User: The target is a bacterial peptidyl-prolyl cis-trans isomerase.

Target sequence: MAQVQQGSEVTVHYKGRLKDGTVFDSSRERGESLSFEVGDEQVIPGFENAVKDMEPGDEKEVTIEPENAYGQRRDDLVFELEGENVPGQPEVDQQLQLKHPSGEMIPVTIVDVSDDGETVTVDANHQLAGKTLTFEIELMDVETGESEDGDSQIITP

Starting minibinder: SNNLEIIIVIIKINKFMKKMPILLQFFLSKIRIKFIELAKEDPELFEKYKKEFIKYTDKLYNLLEKKDKKGKFDKEDKKEFKEIKKFFDKILQ

Backbone model:
């Protein structure tokens, strides 16, 4: 019986939804499972914690509060562009091209425009910040991390 | 420019996250938050490392795109991910 441990590689199928029932992601709808290493901070803590009690073949539904997901919305992650950084006719949801110092043009999305059009607002919060997330999780496989003691015993062929 | 360089990094991270499974977005989300915090709280350190932030963000993007297509990191990808994580951990302590 394989148990999920620190360093285990787990493979899951999942469906994630919001409180209103909106599905924000589904591995089966994309047609591929997702794998990650437990302890590498690749996935949100609430999901990682949820798989630690599972065995291959198990299914579980968990509700994850923002503190164990993408956190609360933070006002200090919302900020403004002014002056020469504002394009000529900004509109909410407009995609604009900003010139990167490397010469590359980078698209940006405006989330708010001031009444006088002189300032635009950019929001750096994750789209799920402040949201409670419900996941249906199916654990497909567990591979224990049987590397030989990490860096202290590196033996390569 | 005031916040332009911050905006560029945020836009790159947002663009990448837009197509990724939600579960893989956690590390990128933490990087984005720390980058903004650094730019606000320690502008001199931000200026010192901003090119490296952009470089390693691009590397992470490429790596996670491979994971999305393959479903998991292979052995080389795991090594590269840990190298990228080591850079960010060093800067953010």
């Amino acid at each position: 019986m394989a148990q999920v441990q620190q360093g285990s590689e787990v493979t899951v199928h999942y469906k994630g939804r919001l409180k209103d029932g909106t599905v924000f992601d589904s591995s089966r709808e994309r047609g591929e499972s997702l794998s990650f290493e437990v302890g590498d901070e690749q996935v949100i803590p609430g999901f990682e914690n949820a798989v630690k009690d599972m065995e291959p073949g198990d299914e579980k539904e968990v509700t994850i509060e923002p503190e164990n997901a993408y956190g609360q919305r933070r006002d200090d992650l919302v900020f403004e562009l002014e002056g020469e950084n504002v394009p000529g006719q900004p509109e909410v949801d407009q995609q604009l091209q900003l010139k990167h110092p490397s010469g590359e043009m980078i698209p940006v999305t405006i989330v708010d425009v001031s009444d006088d059009g002189e300032t635009v607002t950019v929001d750096a919060n994750h789209q799920l910040a402040g949201k409670t997330l419900t996941f249906e999780i199916e654990l497909m496989d567990v591979e224990t991390g049987e590397s030989e003691d990490g860096d202290s015993q590196i033996i390569t062929p | 420019s005031n916040n332009l360089e911050i905006i560029i990094v945020i836009i790159k991270i947002n663009k990448f996250m837009k197509k990724m499974p939600i579960l893989l977005q956690f590390f990128l989300s933490k990087i984005r938050i720390k980058f903004i915090e650094l730019a606000k709280e320690d502008p001199e350190l931000f200026e010192k490392y901003k090119k490296e932030f952009i470089k390693y963000t691009d590397k992470l993007y490429n790596l996670l795109e491979k994971k999305d297509k393959k479903g998991k990191f292979d052995k080389e990808d795991k090594k590269e991910f840990k190298e990228i994580k080591k850079f960010f951990d060093k800067i953010l302590q």

Expert: Every structure here is predicted, and every verdict on binding is computed from those structures rather than measured.

User: What does S1A+I6W+I36T do in the first round?

Expert: It is expected to hurt. In the binder's first helix, Trp6 loses isoleucine's faint contact with target Phe79, and position 1 has no steady contact either way. Thr36, in the second helix, keeps target Leu77 and adds Asp76, but offers less hydrophobic surface. No mutation can be blamed individually.

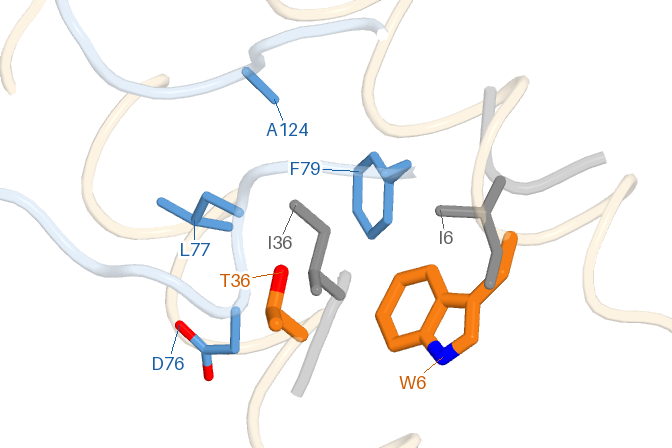
I36T and I6W near target Asp76, Leu77 and Phe79, with old side chains gray, new ones orange and target residues blue. Only one of the repeated predictions is pictured each time, with dashes for its possible hydrogen bonds; a bond that most other predictions lack is treated as absent in the text.

User: What about L23Y?

Expert: It ranks lower. Leu23, in the binder's second helix, fills a pocket formed by target Tyr14, Leu34, Val43, Phe47 and Phe135. Tyrosine keeps only Leu34 and Val43, suggesting that its rigid, hydroxyl-tipped ring fits this greasy pocket poorly.

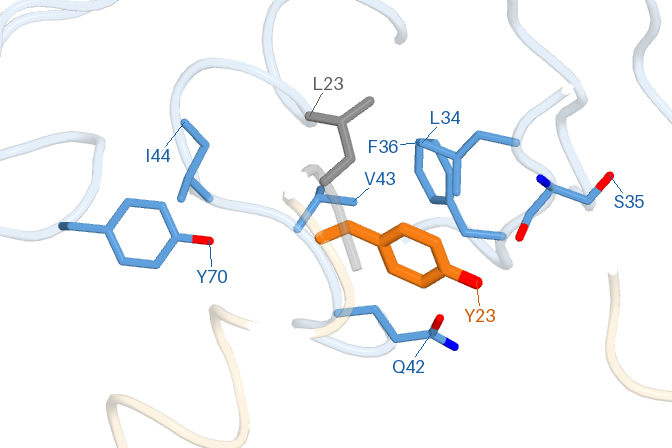
L23Y beside target Leu34, Phe36 and Val43.

User: And K67F?

Expert: The predicted effect is negative. From the binder's third helix, Lys67 hydrogen-bonds to target Gln42 and the backbone of Ser35. Phenylalanine cannot donate those bonds, and resting against target Pro157 apparently does not compensate.

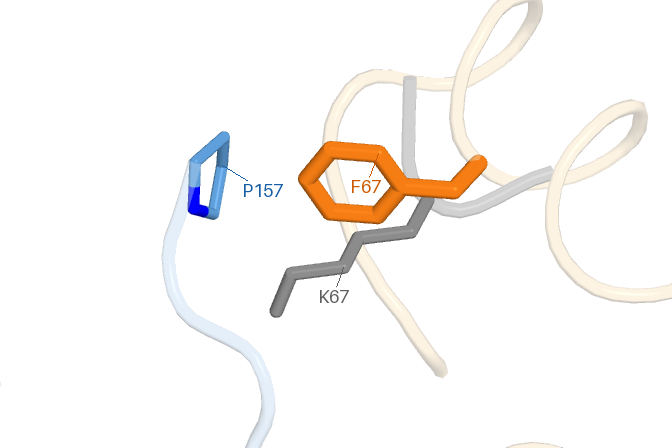
K67F near target Pro157, with the old binder overlaid on the new pose.

User: How does I7F+L23M fare?

Expert: It outperforms the starting design in silico and becomes the parent. Binder Phe7 keeps target Phe79 and Leu81 and extends to Leu98, Val108 and Val122. Flexible Met23 retains leucine's pocket contacts and adds a backbone hydrogen bond to target Asp25. Broader hydrophobic burial is a plausible reason, though the credit cannot be divided.

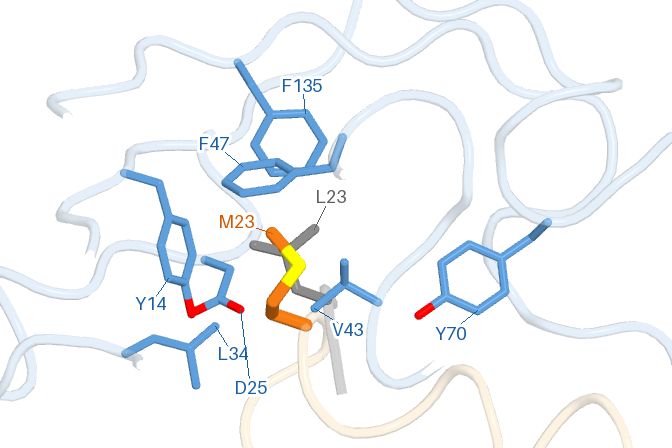
L23M among target Tyr14, Asp25, Leu34, Val43, Phe47 and Phe135.

User: What happens with I22P+R32A+K67Y?

Expert: It ranks far lower, and no reliable complex is predicted. In the parent, Ile22 nestles against target Phe24, Tyr70 and Leu128, with backbone hydrogen bonds to Asp25 and Tyr70. Proline lacks a backbone NH, Ala32 cannot reproduce arginine's bond to the target's Ala124 backbone, and Lys67 is gone too. Any of these could matter.

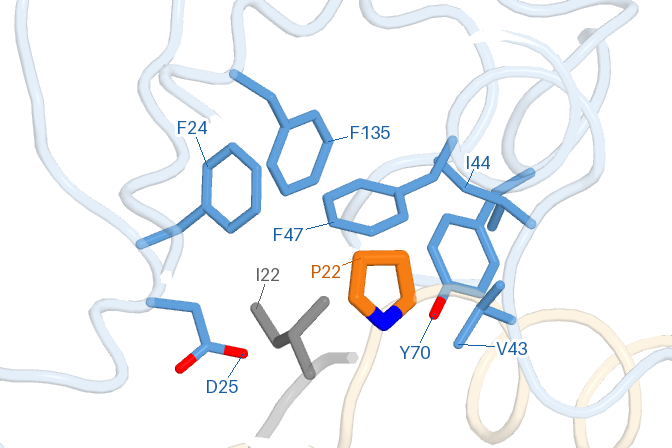
I22P near target Phe24, Asp25 and Tyr70, with the variant overlaid on the parent's pose.

User: And I33V+K67S+G71S?

Expert: This is a much poorer predicted binder. Val33 still touches target Leu77, but Ser67 seems too short for lysine's hydrogen bonds. In the binder's loop, Ser71 loses glycine's backbone bond to target Ser35. That weakened polar attachment may explain the drop.

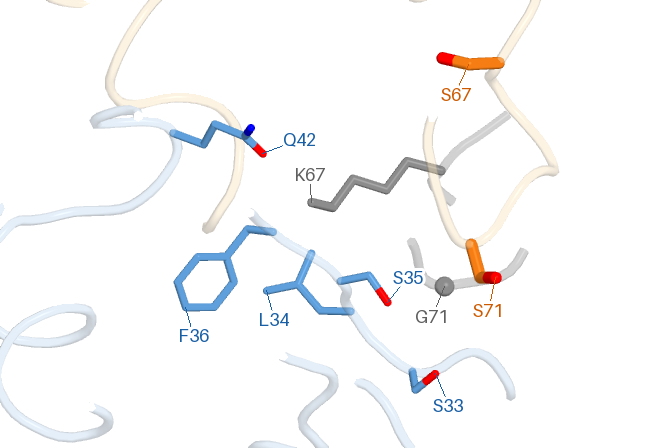
G71S and K67S near target Ser35 and Gln42.

User: What does F26M+K75S do?

Expert: It is expected to hurt considerably. Phe26, in the binder's second helix, spreads across target Glu41, Val43, Ile44, Pro45 and Tyr70, while methionine keeps only Val43 and Ile44. Position 75 has no steady contact before or after, so the missing ring is the likelier cause.

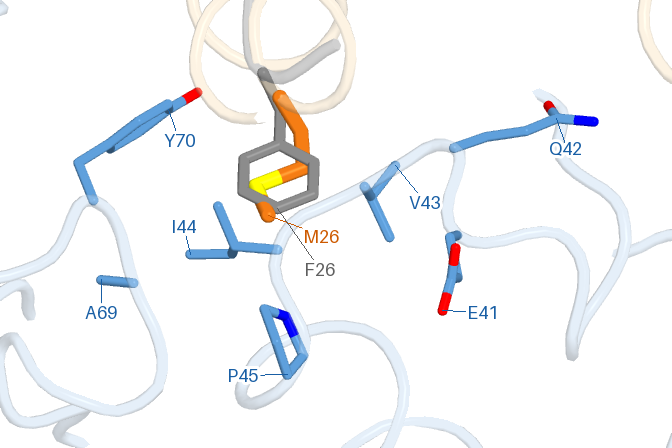
F26M among target Glu41, Val43, Ile44, Pro45 and Tyr70.

User: How about F26Y?

Expert: It ranks about level with the parent and is not carried forward. Tyrosine meets the same target residues as phenylalanine, which suggests that the ring does the work and the hydroxyl is merely tolerated.

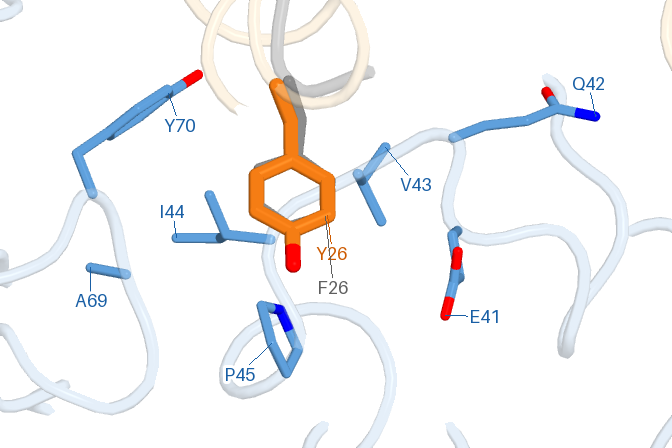
F26Y among target Glu41, Val43, Ile44, Pro45 and Tyr70.

User: What comes of F73H+K82Y+K85F?

Expert: It underperforms badly in silico, with no dependable pose. The parent's Phe73 leans on target Gln42. In its fourth helix, Lys82 forms salt bridges with target Glu37 and Asp40, and Lys85 with Glu41. Neutral rings probably suit this acidic patch poorly, although His73 may contribute.

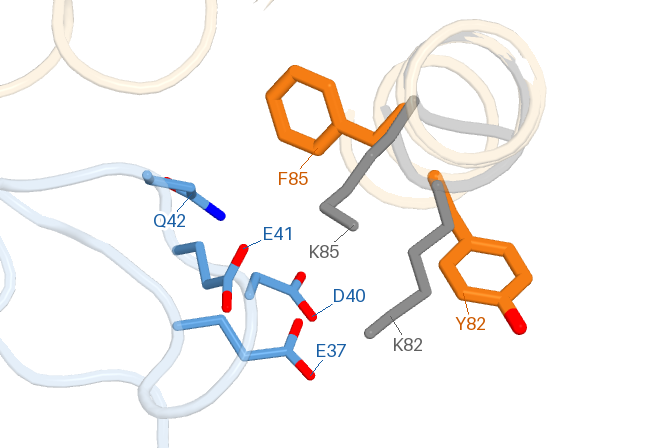
K85F and K82Y near target Glu37, Asp40 and Glu41.

User: And M23L+K67S+K72Y?

Expert: The predicted effect is strongly negative. Binder Leu23 misses target Tyr14 and Phe135, Ser67 loses lysine's hydrogen bonds, and Tyr72 gives up faint contacts with target Glu9 and Ser35. Leucine fills the pocket in the starting design, so it may not be the culprit here.

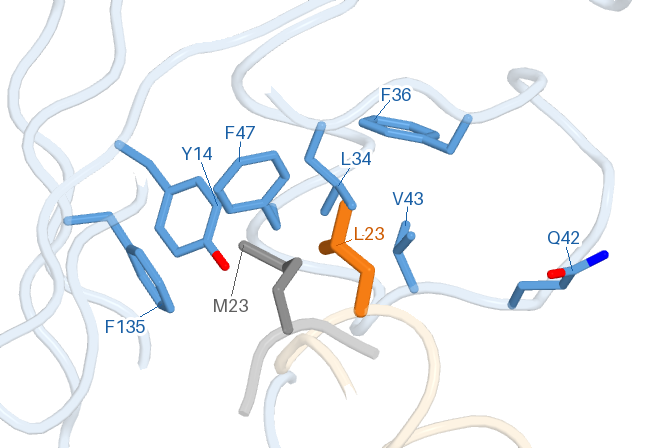
M23L among target Tyr14, Leu34, Val43, Phe47 and Phe135.

User: What about I22Q+M23G+R32H?

Expert: It ranks far below the parent, and its placement is uncertain. Binder Gln22 puts a polar group where isoleucine meets target Phe24 and Leu128, Gly23 has no side chain to fill the pocket, and His32 has less reach toward target Ala124 than arginine. Losing neighboring hydrophobic anchors is a likely cause.

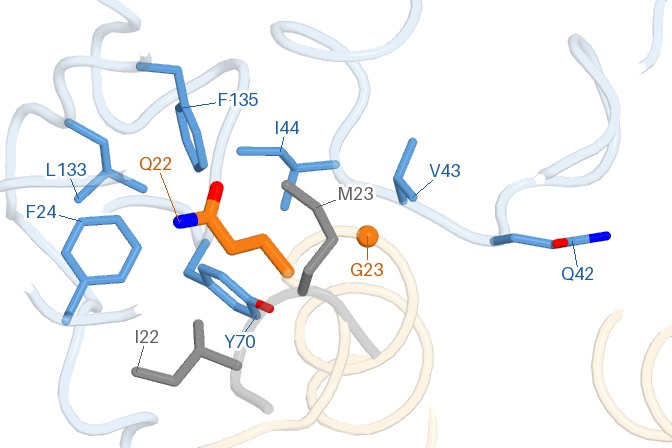
I22Q and M23G near target Phe24, Val43, Tyr70 and Phe135, overlaid on the parent's pose.

User: How does P21S+F26L+K67V do?

Expert: It is a far poorer predicted binder, without a trustworthy pose. The binder gives up the loop proline that touches target Arg30, the ring at 26 and the hydrogen-bonding lysine at 67. Their separate costs cannot be untangled.

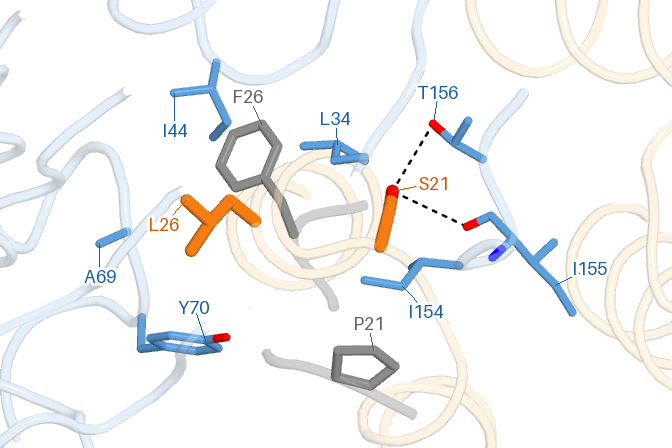
F26L and P21S with target Leu34, Ile44 and Tyr70.

User: And N3R+I8M+K18Q?

Expert: It ranks higher and becomes the parent. All the mutations lie in the binder's first helix. Arg3 loses asparagine's bond to the target's Glu80 backbone, Met8 loses isoleucine's contact with target His100, and position 18 has no steady contact either way. Binder Lys82 and Lys85 now pack against target Asp40, but Phe7 loses some packing, so the contacts do not explain the gain.

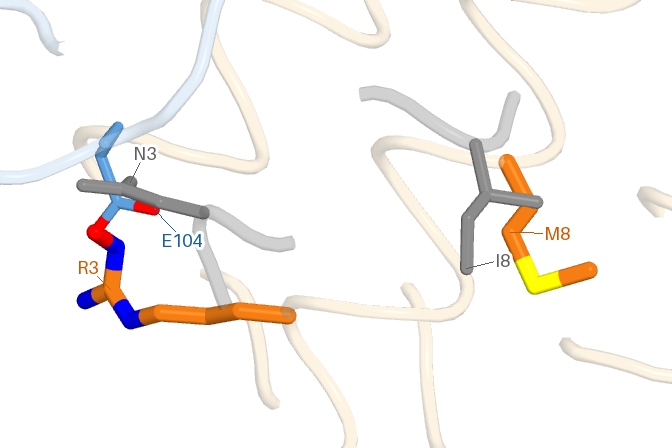
I8M and N3R with target Glu104, the old binder overlaid on the new pose.

User: What does I10V+L24K+F73Y do?

Expert: It is expected to hurt substantially. Binder Val10 reaches target Phe79, Lys24 lies against Leu34, and Tyr73 trades Gln42 for a hydrogen bond to Thr156. However, the binder shifts, parting Ile22 from target Tyr70 and breaking Lys67's bond to Ser35. Those losses seem to outweigh the new contacts.

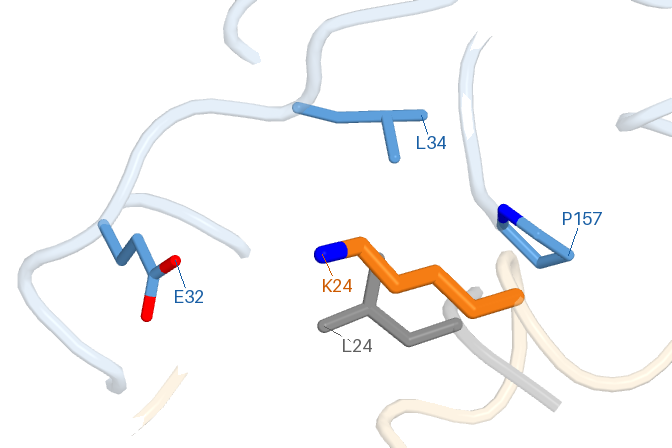
L24K near target Glu32, Leu34 and Pro157.

User: What about F26I?

Expert: Alone, it ranks far lower and leaves no credible pose. Isoleucine is hydrophobic, but its branched shape probably cannot cover target Val43, Ile44, Pro45 and Tyr70 as a flat ring does. That fits the results with methionine, leucine and tyrosine.

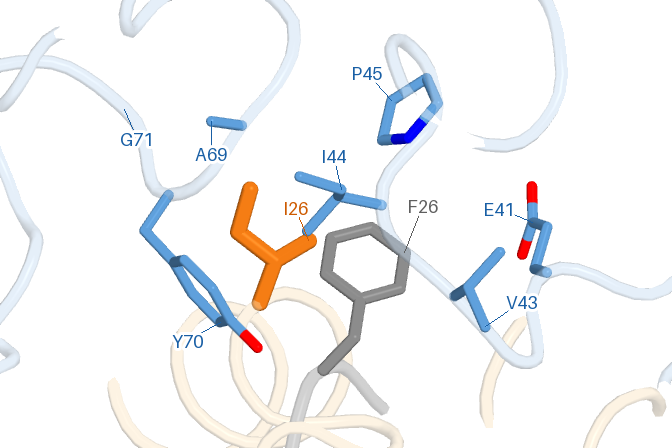
F26I near target Val43, Ile44, Pro45 and Tyr70, overlaid on the parent's pose.

User: And N14M+K70R+F81L?

Expert: It underperforms by a wide margin in silico, and the pose moves. Binder Met14 and Arg70 lose only marginal contacts, with target Pro107 and Glu32 respectively. Leu81, in the binder's fourth helix, loses phenylalanine's packing on target Asp40 and Gln42, making it the main suspect, though it is not tested alone.

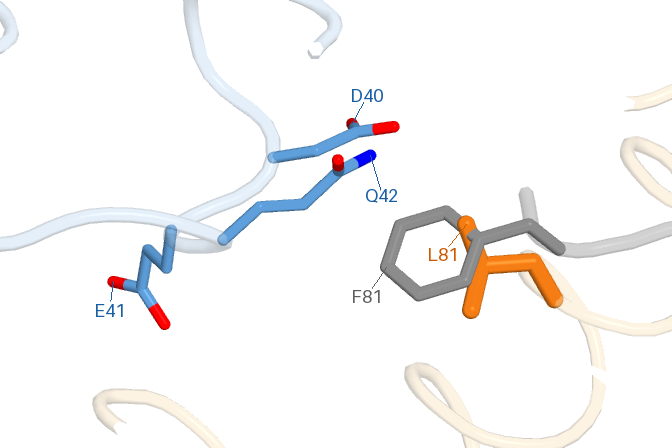
F81L near target Asp40, Glu41 and Gln42.

User: How does I11L fare?

Expert: The predicted effect is positive, making this the parent. Binder Ile11 only grazes target Pro107, whereas leucine settles against Ile106 and Val108. Binder Phe7 also gains contact with target Leu81, Leu98 and Val122. Moving the side chain's branch point outward seems to seat the first helix better on this hydrophobic surface.

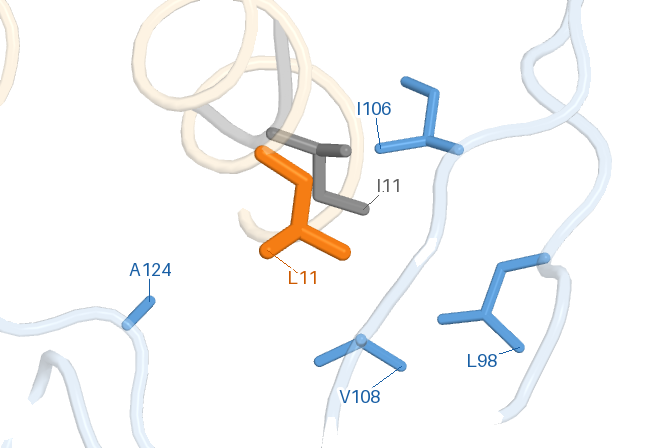
I11L near target Leu98, Ile106 and Val108, with the old binder overlaid on the new pose.

User: And K82R?

Expert: The predicted effect is neutral, so the parent stays. Binder Arg82 keeps the salt bridge to target Glu37 but drops Asp40, which binder Lys85 takes up in place of Glu41. The positive charges appear simply to exchange partners.

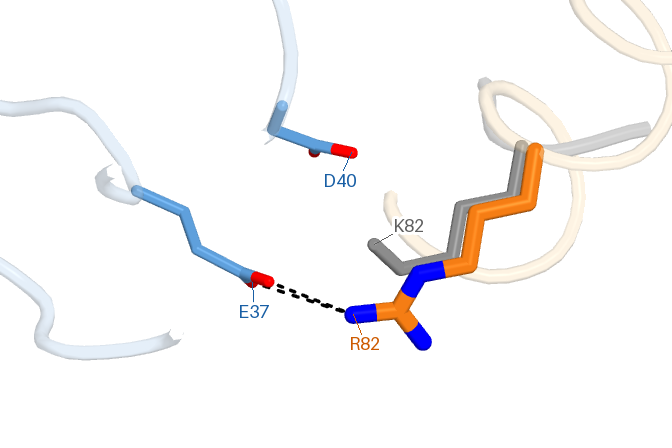
K82R near target Glu37 and Asp40.

User: Which design comes out best overall?

Expert: The one carrying N3R+I7F+I8M+I11L+K18Q+L23M. It ranks far above the start, with a confidently predicted interface.

Its sequence: SNRLEIFMVILKINKFMQKMPIMLQFFLSKIRIKFIELAKEDPELFEKYKKEFIKYTDKLYNLLEKKDKKGKFDKEDKKEFKEIKKFFDKILQ

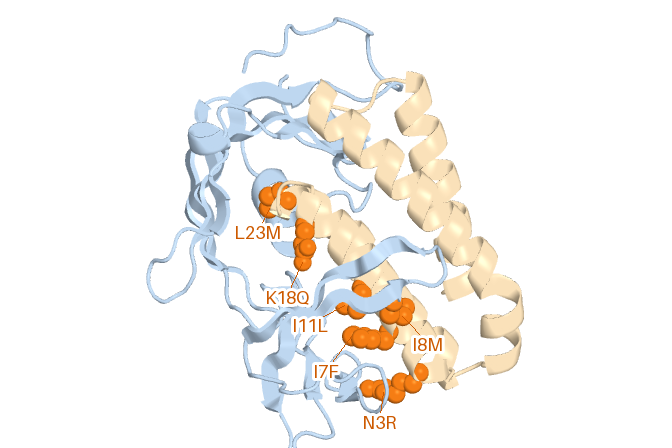
The final complex, with the target pale blue, the binder pale orange and side chains that differ from the start as orange spheres.

User: What does this target want from a binder?

Expert: The predictions favor a hydrophobic center on the binder's second helix: Ile22 against target Phe24, Tyr70 and Leu128, methionine or leucine at 23 in the Tyr14 and Phe135 pocket, and phenylalanine or tyrosine at 26. On the first helix, they favor Leu11 against target Ile106 and Val108, and probably Phe7 beside target Phe79.

Around that center, they favor binder Lys67 bonding to target Ser35 and Gln42. Grouped mutations suggest, less firmly, keeping binder Gly71, Phe81 and positive charges at 82 and 85, facing target Glu37, Asp40 and Glu41.

They disfavor tyrosine at binder position 23, nonaromatic residues at 26 and replacing Lys67, and probably also proline or polar residues at 22 and neutral rings in place of the lysines at the acidic patch.